# Reading a nanobody interface on a BppU domain

The surface this binder covers is a patch of strands and loops, where hydrophobic side chains lie beside positively charged ones. It belongs to a BppU N-terminal domain-containing protein from a Gammaproteobacteria bacterium. The binder is a 116-residue nanobody. All structures and binding effects here are computed, not measured.

Target sequence: MASCAEEIHVGDIGTVFRIALTDCDVAVDLTGATTLEIIFLKPDATSVTKTATLFGVATDGVIQYSTIADDLDTAGIWKMQAKITLPTGTWSSDVEKFRVYTNLV

Starting binder: QVQLQESGGGLVQAGGSLRLSCVASGRGYRIDRAVWFRQAPGKERKFVAAIEDGVTNYAESVKGRFTISRDNAKNTVHLQMNSLKPEDTAVYYCHSLRDYDLEGYWGKGTQVTVSS

Here is the predicted structure of the unmutated complex.
């Protein structure tokens, strides 16, 4: 998880996921990227791919996605990975895990 | 070559119980995330239960009847199926995924048949 440690709950809207892309600890320059995507793998083994946007400037190598209704629909362990298309090729981040918690009611 | 092998399937009367097992072998592979799916003839493969980092998830249709668990010493995942119903009849598949993968390994399946 590239964000601060706040607990995420089923049904949260506006949760921001940020992924910093690095190559040997150097930010990947996203200038000219044709696609910016985050793949989410849900606890029930389904996956969804979301279009991400830059956070900050392209040379920082950070992309983000803010959740909307029905995005965070399953409690449990989720995985995410960035996938970027650049003029030079397709790049994938390391896979990260995060937990989504159930609500009291 | 990593292989997953399911076992424990069979024919059982409605209301009965079965315990499925999934064992991984090859290349020192350790099960991190495991998911059970099932597929009835002519239907899509459906999620049944998952376990990762001690956190479990269940399809609504099996909550309270099925229990997924993991035996790390034997590199094995189990699915305890109680109060079985005819609609639980399917081929049950084990799927395992490592932390750094989005694609994993599938077993070949074990048939469960629940008679009325």
């Amino acid at each position: 998880m590239a964000s601060c440690a706040e607990e995420i709950h089923v049904g949260d809207i506006g949760t921001v996921f940020r992924i910093a892309l690095t190559d040997c600890d150097v930010a990947v320059d996203l200038t000219g990227a044709t696609t910016l995507e985050i793949i989410f793998l849900k606890p029930d083994a389904t996956s969804v791919t979301k279009t991400a946007t830059l956070f900050g400037v392209a040379t920082d190598g950070v992309i983000q996605y803010s959740t909307i209704a029905d995005d965070l629909d399953t409690a449990g362990i989720w995985k995410m990975q960035a996938k970027i298309t650049l003029p030079t090729g397709t790049w994938s981040s390391d896979v990260e895990k995060f937990r989504v918690y159930t609500n009291l009611v | 070559q990593v292989q997953l092998q399911e076992s424990g399937g069979g024919l059982v009367q409605a209301g009965g119980s079965l315990r499925l097992s999934c064992v991984a072998s090859g290349r020192g592979y350790r099960i991190d995330r495991a998911v059970w799916f099932r597929q009835a003839p002519g239907k899509e493969r459906k999620f049944v239960a998952a376990i990762e980092d001690g956190v479990t998830n269940y399809a609504e249709s099996v909550k309270g009847r099925f229990t997924i668990s993991r035996d790390n010493a034997k590199n094995t995942v189990h699915l305890q199926m109680n109060s079985l119903k005819p609609e639980d009849t399917a081929v049950y598949y084990c799927h395992s995924l490592r932390d750094y993968d989005l694609e994993g390994y599938w077993g070949k399946g074990t048939q469960v048949t629940v008679s009325s």

Residues are numbered sequentially along each chain, without an antibody numbering scheme. Every mutation is in the binder, and each mutant is compared with the parent sequence, the best design so far.

## The strands around the target's Ile77 and Lys79

The first mutant combines R33Q, D53Y, V55L and D99E. Arg33 hydrogen-bonds to the target backbone at Lys42 and Pro43, and Val55 rests on Ile77. Asp53 forms a salt bridge with the target's Lys97, and Asp99 with both Lys79 and Lys97. Do these mutations strengthen, weaken or preserve binding?

Result: They weaken it, by this estimate. The mutant cannot be placed reliably on the target, and no single mutation can be blamed.

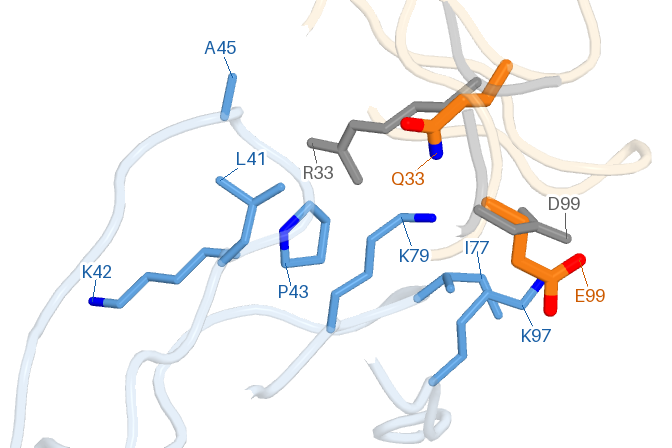
R33Q and D99E overlaid on the parent's pose near target Pro43, Lys79 and Lys97, with old side chains gray, new ones orange and target residues blue. Throughout, dashed lines are the polar contacts of just the one model drawn; the text counts only contacts that most of the models share.

Asp101, in CDR3, only grazes the target's Lys79. Which direction does binding move with D101E?

Result: Upward, in the prediction, and D101E joins the parent sequence. Glu101 also just grazes Lys79, but the binder's Leu102 now packs against that lysine, so the benefit may be indirect.

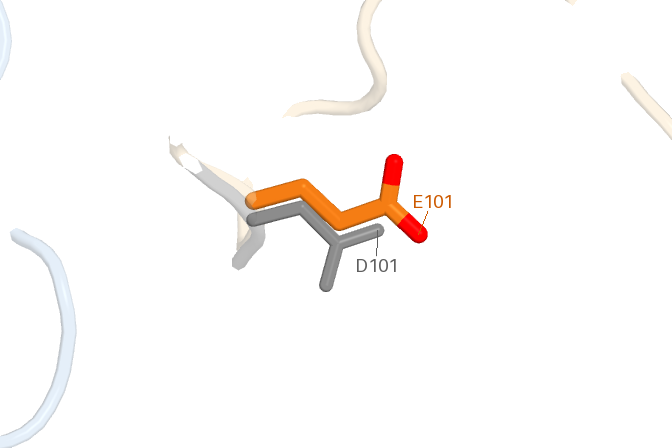
D101E, with no target residue near enough to draw.

Val55, in CDR2, lies against the target's Ile77 and Arg99. If you tried V55T, what would you anticipate?

Result: A large predicted decline, with no dependable binding pose. Threonine has nearly valine's shape but replaces a methyl with a hydroxyl, which probably suits the nonpolar contact poorly.

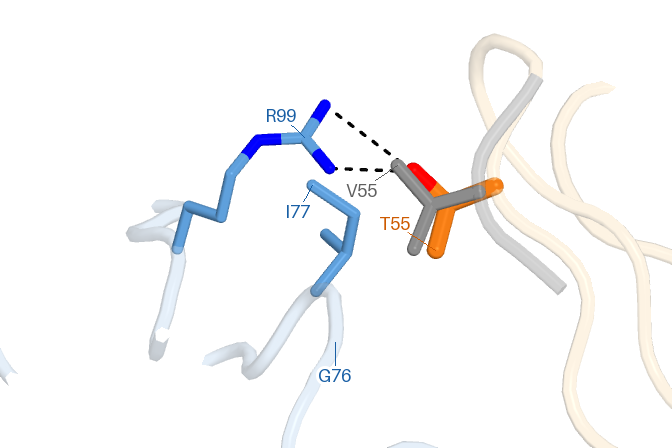
V55T beside target Gly76, Ile77 and Arg99.

Arg98 brushes the target's Lys79, while Asp99 hydrogen-bonds to that lysine through its backbone and forms a salt bridge with Lys97. What is your estimate for R98Y with D99S?

Result: Weaker predicted binding. Tyr98 makes as little contact as arginine did, and the binder's Tyr100 gains packing on target Val95. Ser99 keeps the backbone bond but trades the salt bridge for a hydrogen bond. That trade may be costly in this parent, though R98Y could equally be responsible.

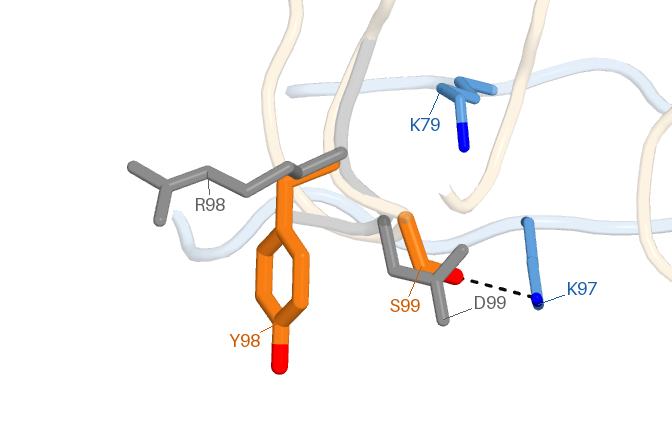
R98Y and D99S with target Lys79 and Lys97.

## The target's Pro43 loop

Ala50 sits in CDR2, in faint contact with the target's Pro43. Which way does binding move with A50P?

Result: Sharply downward, as modelled, and no reliable pose emerges. Proline restricts the backbone and lacks an amide hydrogen, so it may distort the strand leading into CDR2.

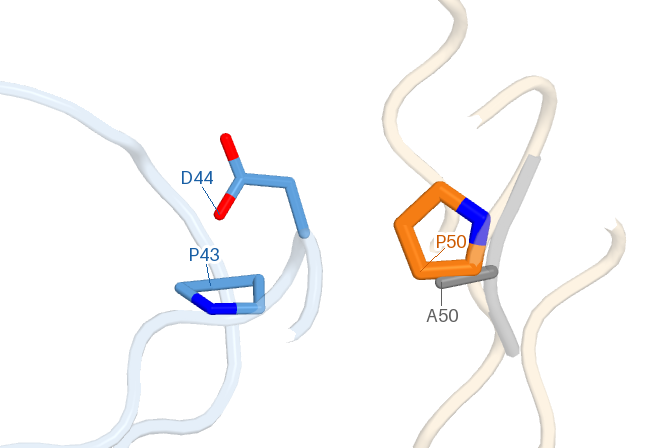
A50P overlaid on the parent's pose, near target Pro43 and Asp44.

Asn57, also in CDR2, hydrogen-bonds to the backbone of the target's Ala75. What would you anticipate from N57V?

Result: A predicted improvement, and N57V is kept. Val57 gives up the hydrogen bond and settles against the target's Pro43. A compact hydrocarbon side chain on the proline ring seems to be worth more here than the polar contact.

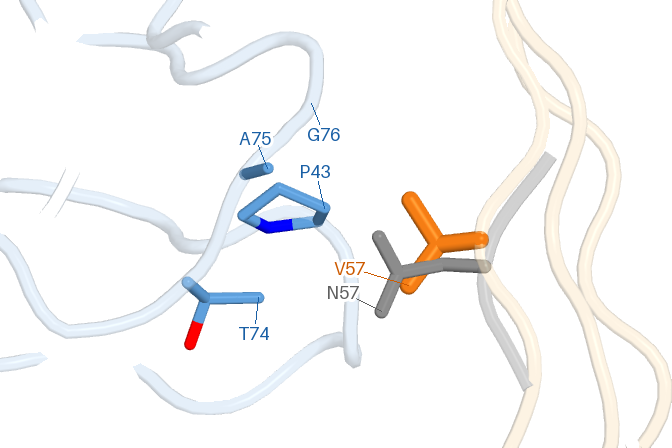
N57V among target Pro43, Thr74, Ala75 and Gly76.

Arg33, in CDR1, now hydrogen-bonds to the target backbone at Lys42 and Ile77 and lies against the like-charged Lys79. Ala50 still skims Pro43. Does R33Y with A50S strengthen, weaken or preserve binding?

Result: The pair strengthens it, by this estimate, and both are carried forward. Tyr33 packs on the target's Lys79 and hydrogen-bonds to the backbone of Pro43 and Ala45, while Ser50 also bonds to the Pro43 backbone. Relieving charge repulsion and adding hydroxyls could both help. Elsewhere, Asp99 loses its contacts, but the binder's Asp32 pairs with target Lys97, Asp53 packs on Ile77, and Tyr100 makes a backbone-to-backbone bond with Val95.

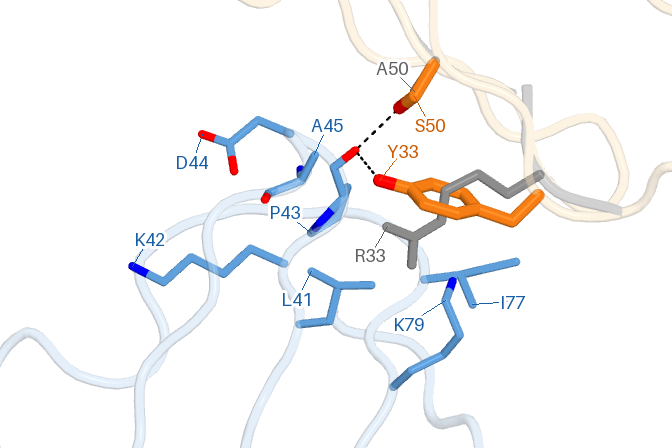
R33Y and A50S with target Lys42, Pro43, Ala45, Ile77 and Lys79.

Val57 rests on the target's Pro43. Which direction does binding move with V57K?

Result: Far downward, in the prediction, leaving no trustworthy pose. A long, charged lysine is probably a poor substitute for valine's compact nonpolar contact.

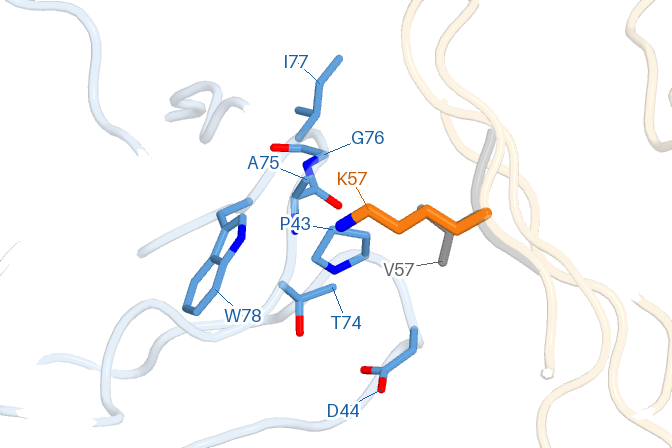
V57K overlaid on the parent's pose, near target Pro43, Asp44, Ala75 and Trp78.

## The target's Lys79 and Lys97

Asp53, in CDR2, packs on the target's Ile77 and forms a salt bridge with Lys97. If you tried D53T, what would you expect?

Result: A steep decline in computed binding. Thr53 has no salt bridge and hardly reaches Ile77, which suggests that a negative charge here helps hold CDR2 in place.

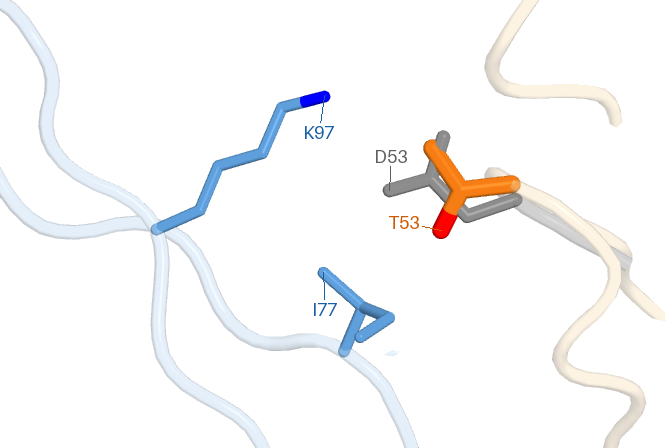
D53T with target Ile77 and Lys97.

Leu97, in the binder's CDR3, packs against the target's Lys79. What is your estimate for L97Y?

Result: Much weaker predicted binding. Tyr97 contacts the target's Leu41 instead, and three other contacts disappear: binder Asp32 with target Lys97, Tyr33 with Lys79, and Asp53 with Ile77. The larger ring may push neighbouring loops out of position.

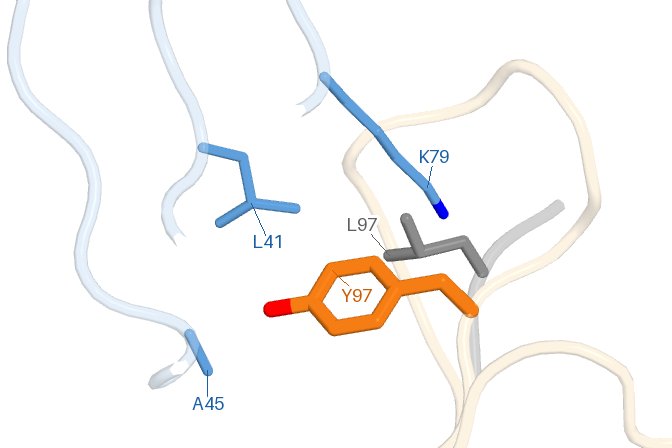
L97Y with target Leu41, Ala45 and Lys79.

## The binder's CDR3 and CDR1

Leu102 nestles among the target's Ile39, Leu41, Gln81 and Val95. Which way does binding move with L102D?

Result: Downward, as modelled. Asp102 makes no lasting contact, probably because a carboxylate is ill suited to this largely hydrophobic patch. The binder's Leu97 leaves target Lys79, and Tyr100 exchanges its backbone bond to Val95 for packing.

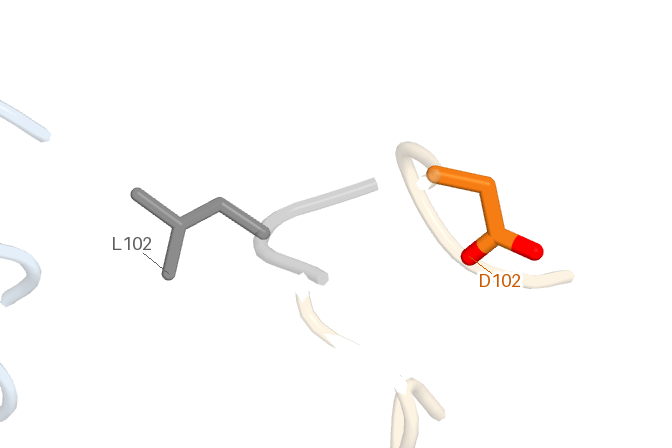
L102D, with the parent overlaid on the new pose and no target residue near enough to draw.

Asp32 forms a salt bridge with the target's Lys97. What would you anticipate from D32E?

Result: Essentially no predicted change, so the parent sequence stays. Glu32 holds no steady contact, the binder's Glu52 stops packing on target Lys97, and Leu102 gains contact with Lys79. The bridge from position 32 appears dispensable.

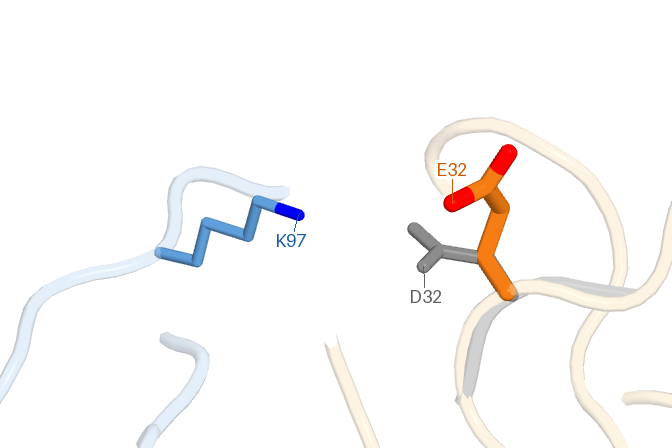
D32E with target Lys97.

Glu103 has no persistent contact with the target. Does E103G strengthen, weaken or preserve binding?

Result: It weakens it greatly, by this estimate. Gly103 makes no steady contact either, but the binder's Leu102 loses target Ile39 and Leu41, and Tyr100 loses its backbone bond to Val95. Glycine's flexibility may unsettle the loop that presents these residues.

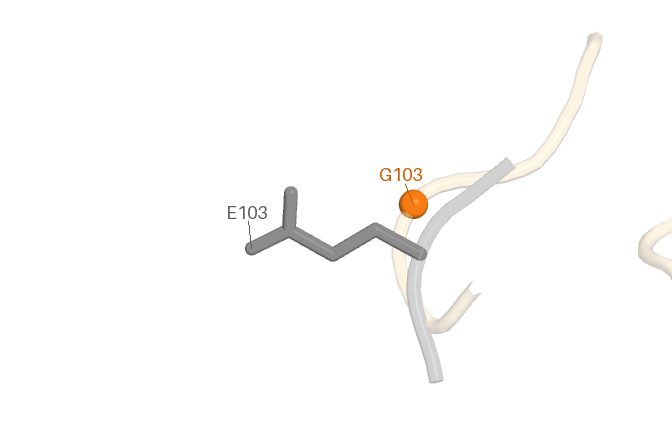
E103G, with no target residue near enough to draw.

Tyr100 shares a backbone-to-backbone hydrogen bond with the target's Val95. Which direction does binding move with Y100R?

Result: Nowhere much; predicted binding stays about flat, and tyrosine is retained. Arg100 instead packs against the target's Asp94 and forms a salt bridge with it, so one interaction seems to offset the other.

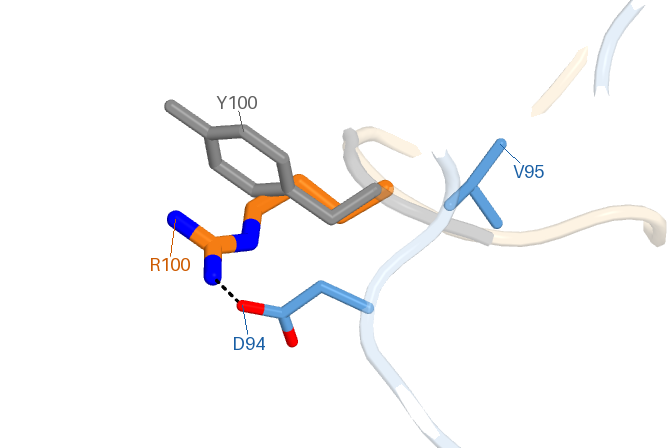
Y100R with target Asp94 and Val95.

Asp32 pairs with the target's Lys97 and Val35 packs on Ala45, while Ala34 and Asp99 have no steady contacts. If you tried D32G, A34G, V35G and D99S together, what would you anticipate?

Result: A predicted improvement, and all four enter the parent sequence. None of the glycines holds a contact, but Ser99 hydrogen-bonds to target Lys97 and, through its backbone, to Lys79, as Arg98's backbone now does too. The binder's Tyr33 shifts from target Ala45 and Lys79 to pack on Pro43, Phe37 gains Asp44, and Glu52 stops packing on Lys97. Smaller residues may let the loops reseat, though no single mutation can take the credit. Unlike in the earlier D99S mutant, position 99 has no salt bridge to lose.

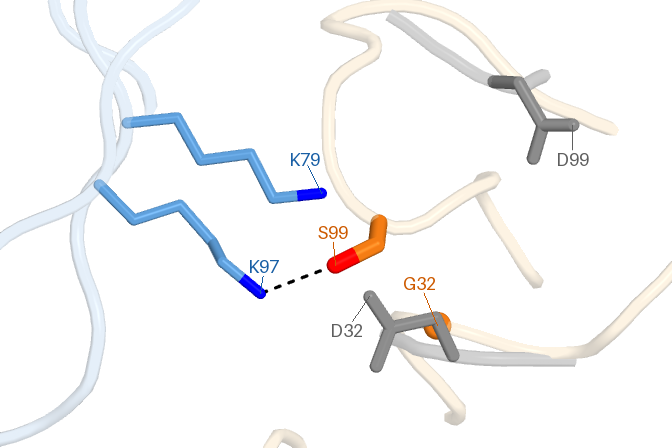
D32G and D99S near target Lys79 and Lys97, with the parent overlaid on the new pose.

Leu102 now touches the target's Ile39, Leu41, Lys79, Gln81 and Val95. What is your estimate for L102W?

Result: Far weaker predicted binding. Trp102 keeps Ile39, Leu41 and Gln81 and reaches Phe40 and Met80, but leaves Lys79 and Val95. The bulky ring probably cannot sit where leucine does.

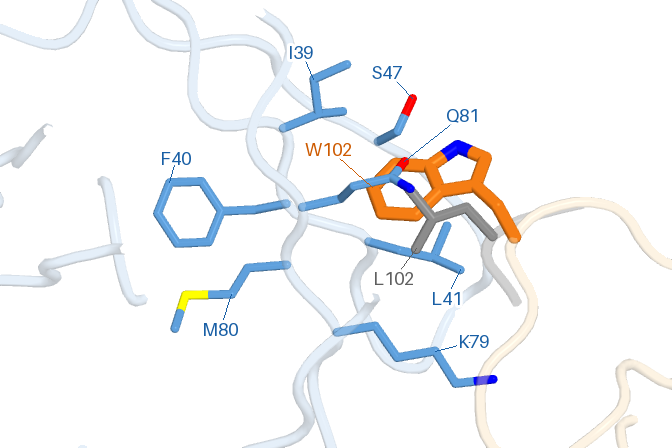
L102W among target Ile39, Phe40, Leu41, Lys79, Met80 and Gln81.

## What this target wants

The best design carries D32G, R33Y, A34G, V35G, A50S, N57V, D99S and D101E. It is predicted to bind far better than the starting nanobody, with a confidently modelled interface.

Final binder: QVQLQESGGGLVQAGGSLRLSCVASGRGYRIGYGGWFRQAPGKERKFVASIEDGVTVYAESVKGRFTISRDNAKNTVHLQMNSLKPEDTAVYYCHSLRSYELEGYWGKGTQVTVSS

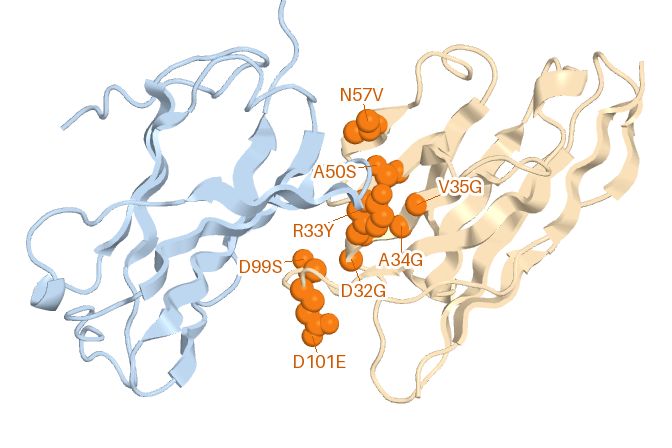
The final complex, with the target pale blue, the binder pale orange and side chains that differ from the start as orange spheres.

The predictions favor modestly sized hydrophobic side chains on the target's nonpolar spots: binder Val55 on Ile77, Val57 on Pro43, and Leu102 among Ile39, Leu41 and Val95. Framework Phe37 and Phe47, never varied, rest on the target's Asp44. The binder's Tyr33 and Ser50, favored as a pair, offer hydroxyls to the backbone of Pro43.

The target's lysines are met by acids and hydrogen bonds. Binder Glu52 pairs with Lys79 and Lys97, Asp53 pairs with Lys97, and the CDR3 backbone at Arg98, Ser99 and Glu101 bonds to Lys79. Binder position 32 needs no salt bridge, and position 100 accepts tyrosine or arginine.

The predictions argue against threonine at binder positions 53 and 55, lysine at 57, aspartate at 102, and large aromatic rings at 97 or 102. They also disfavor proline at 50 and glycine at 103, where residues that hardly meet the target may still shape the loops that do.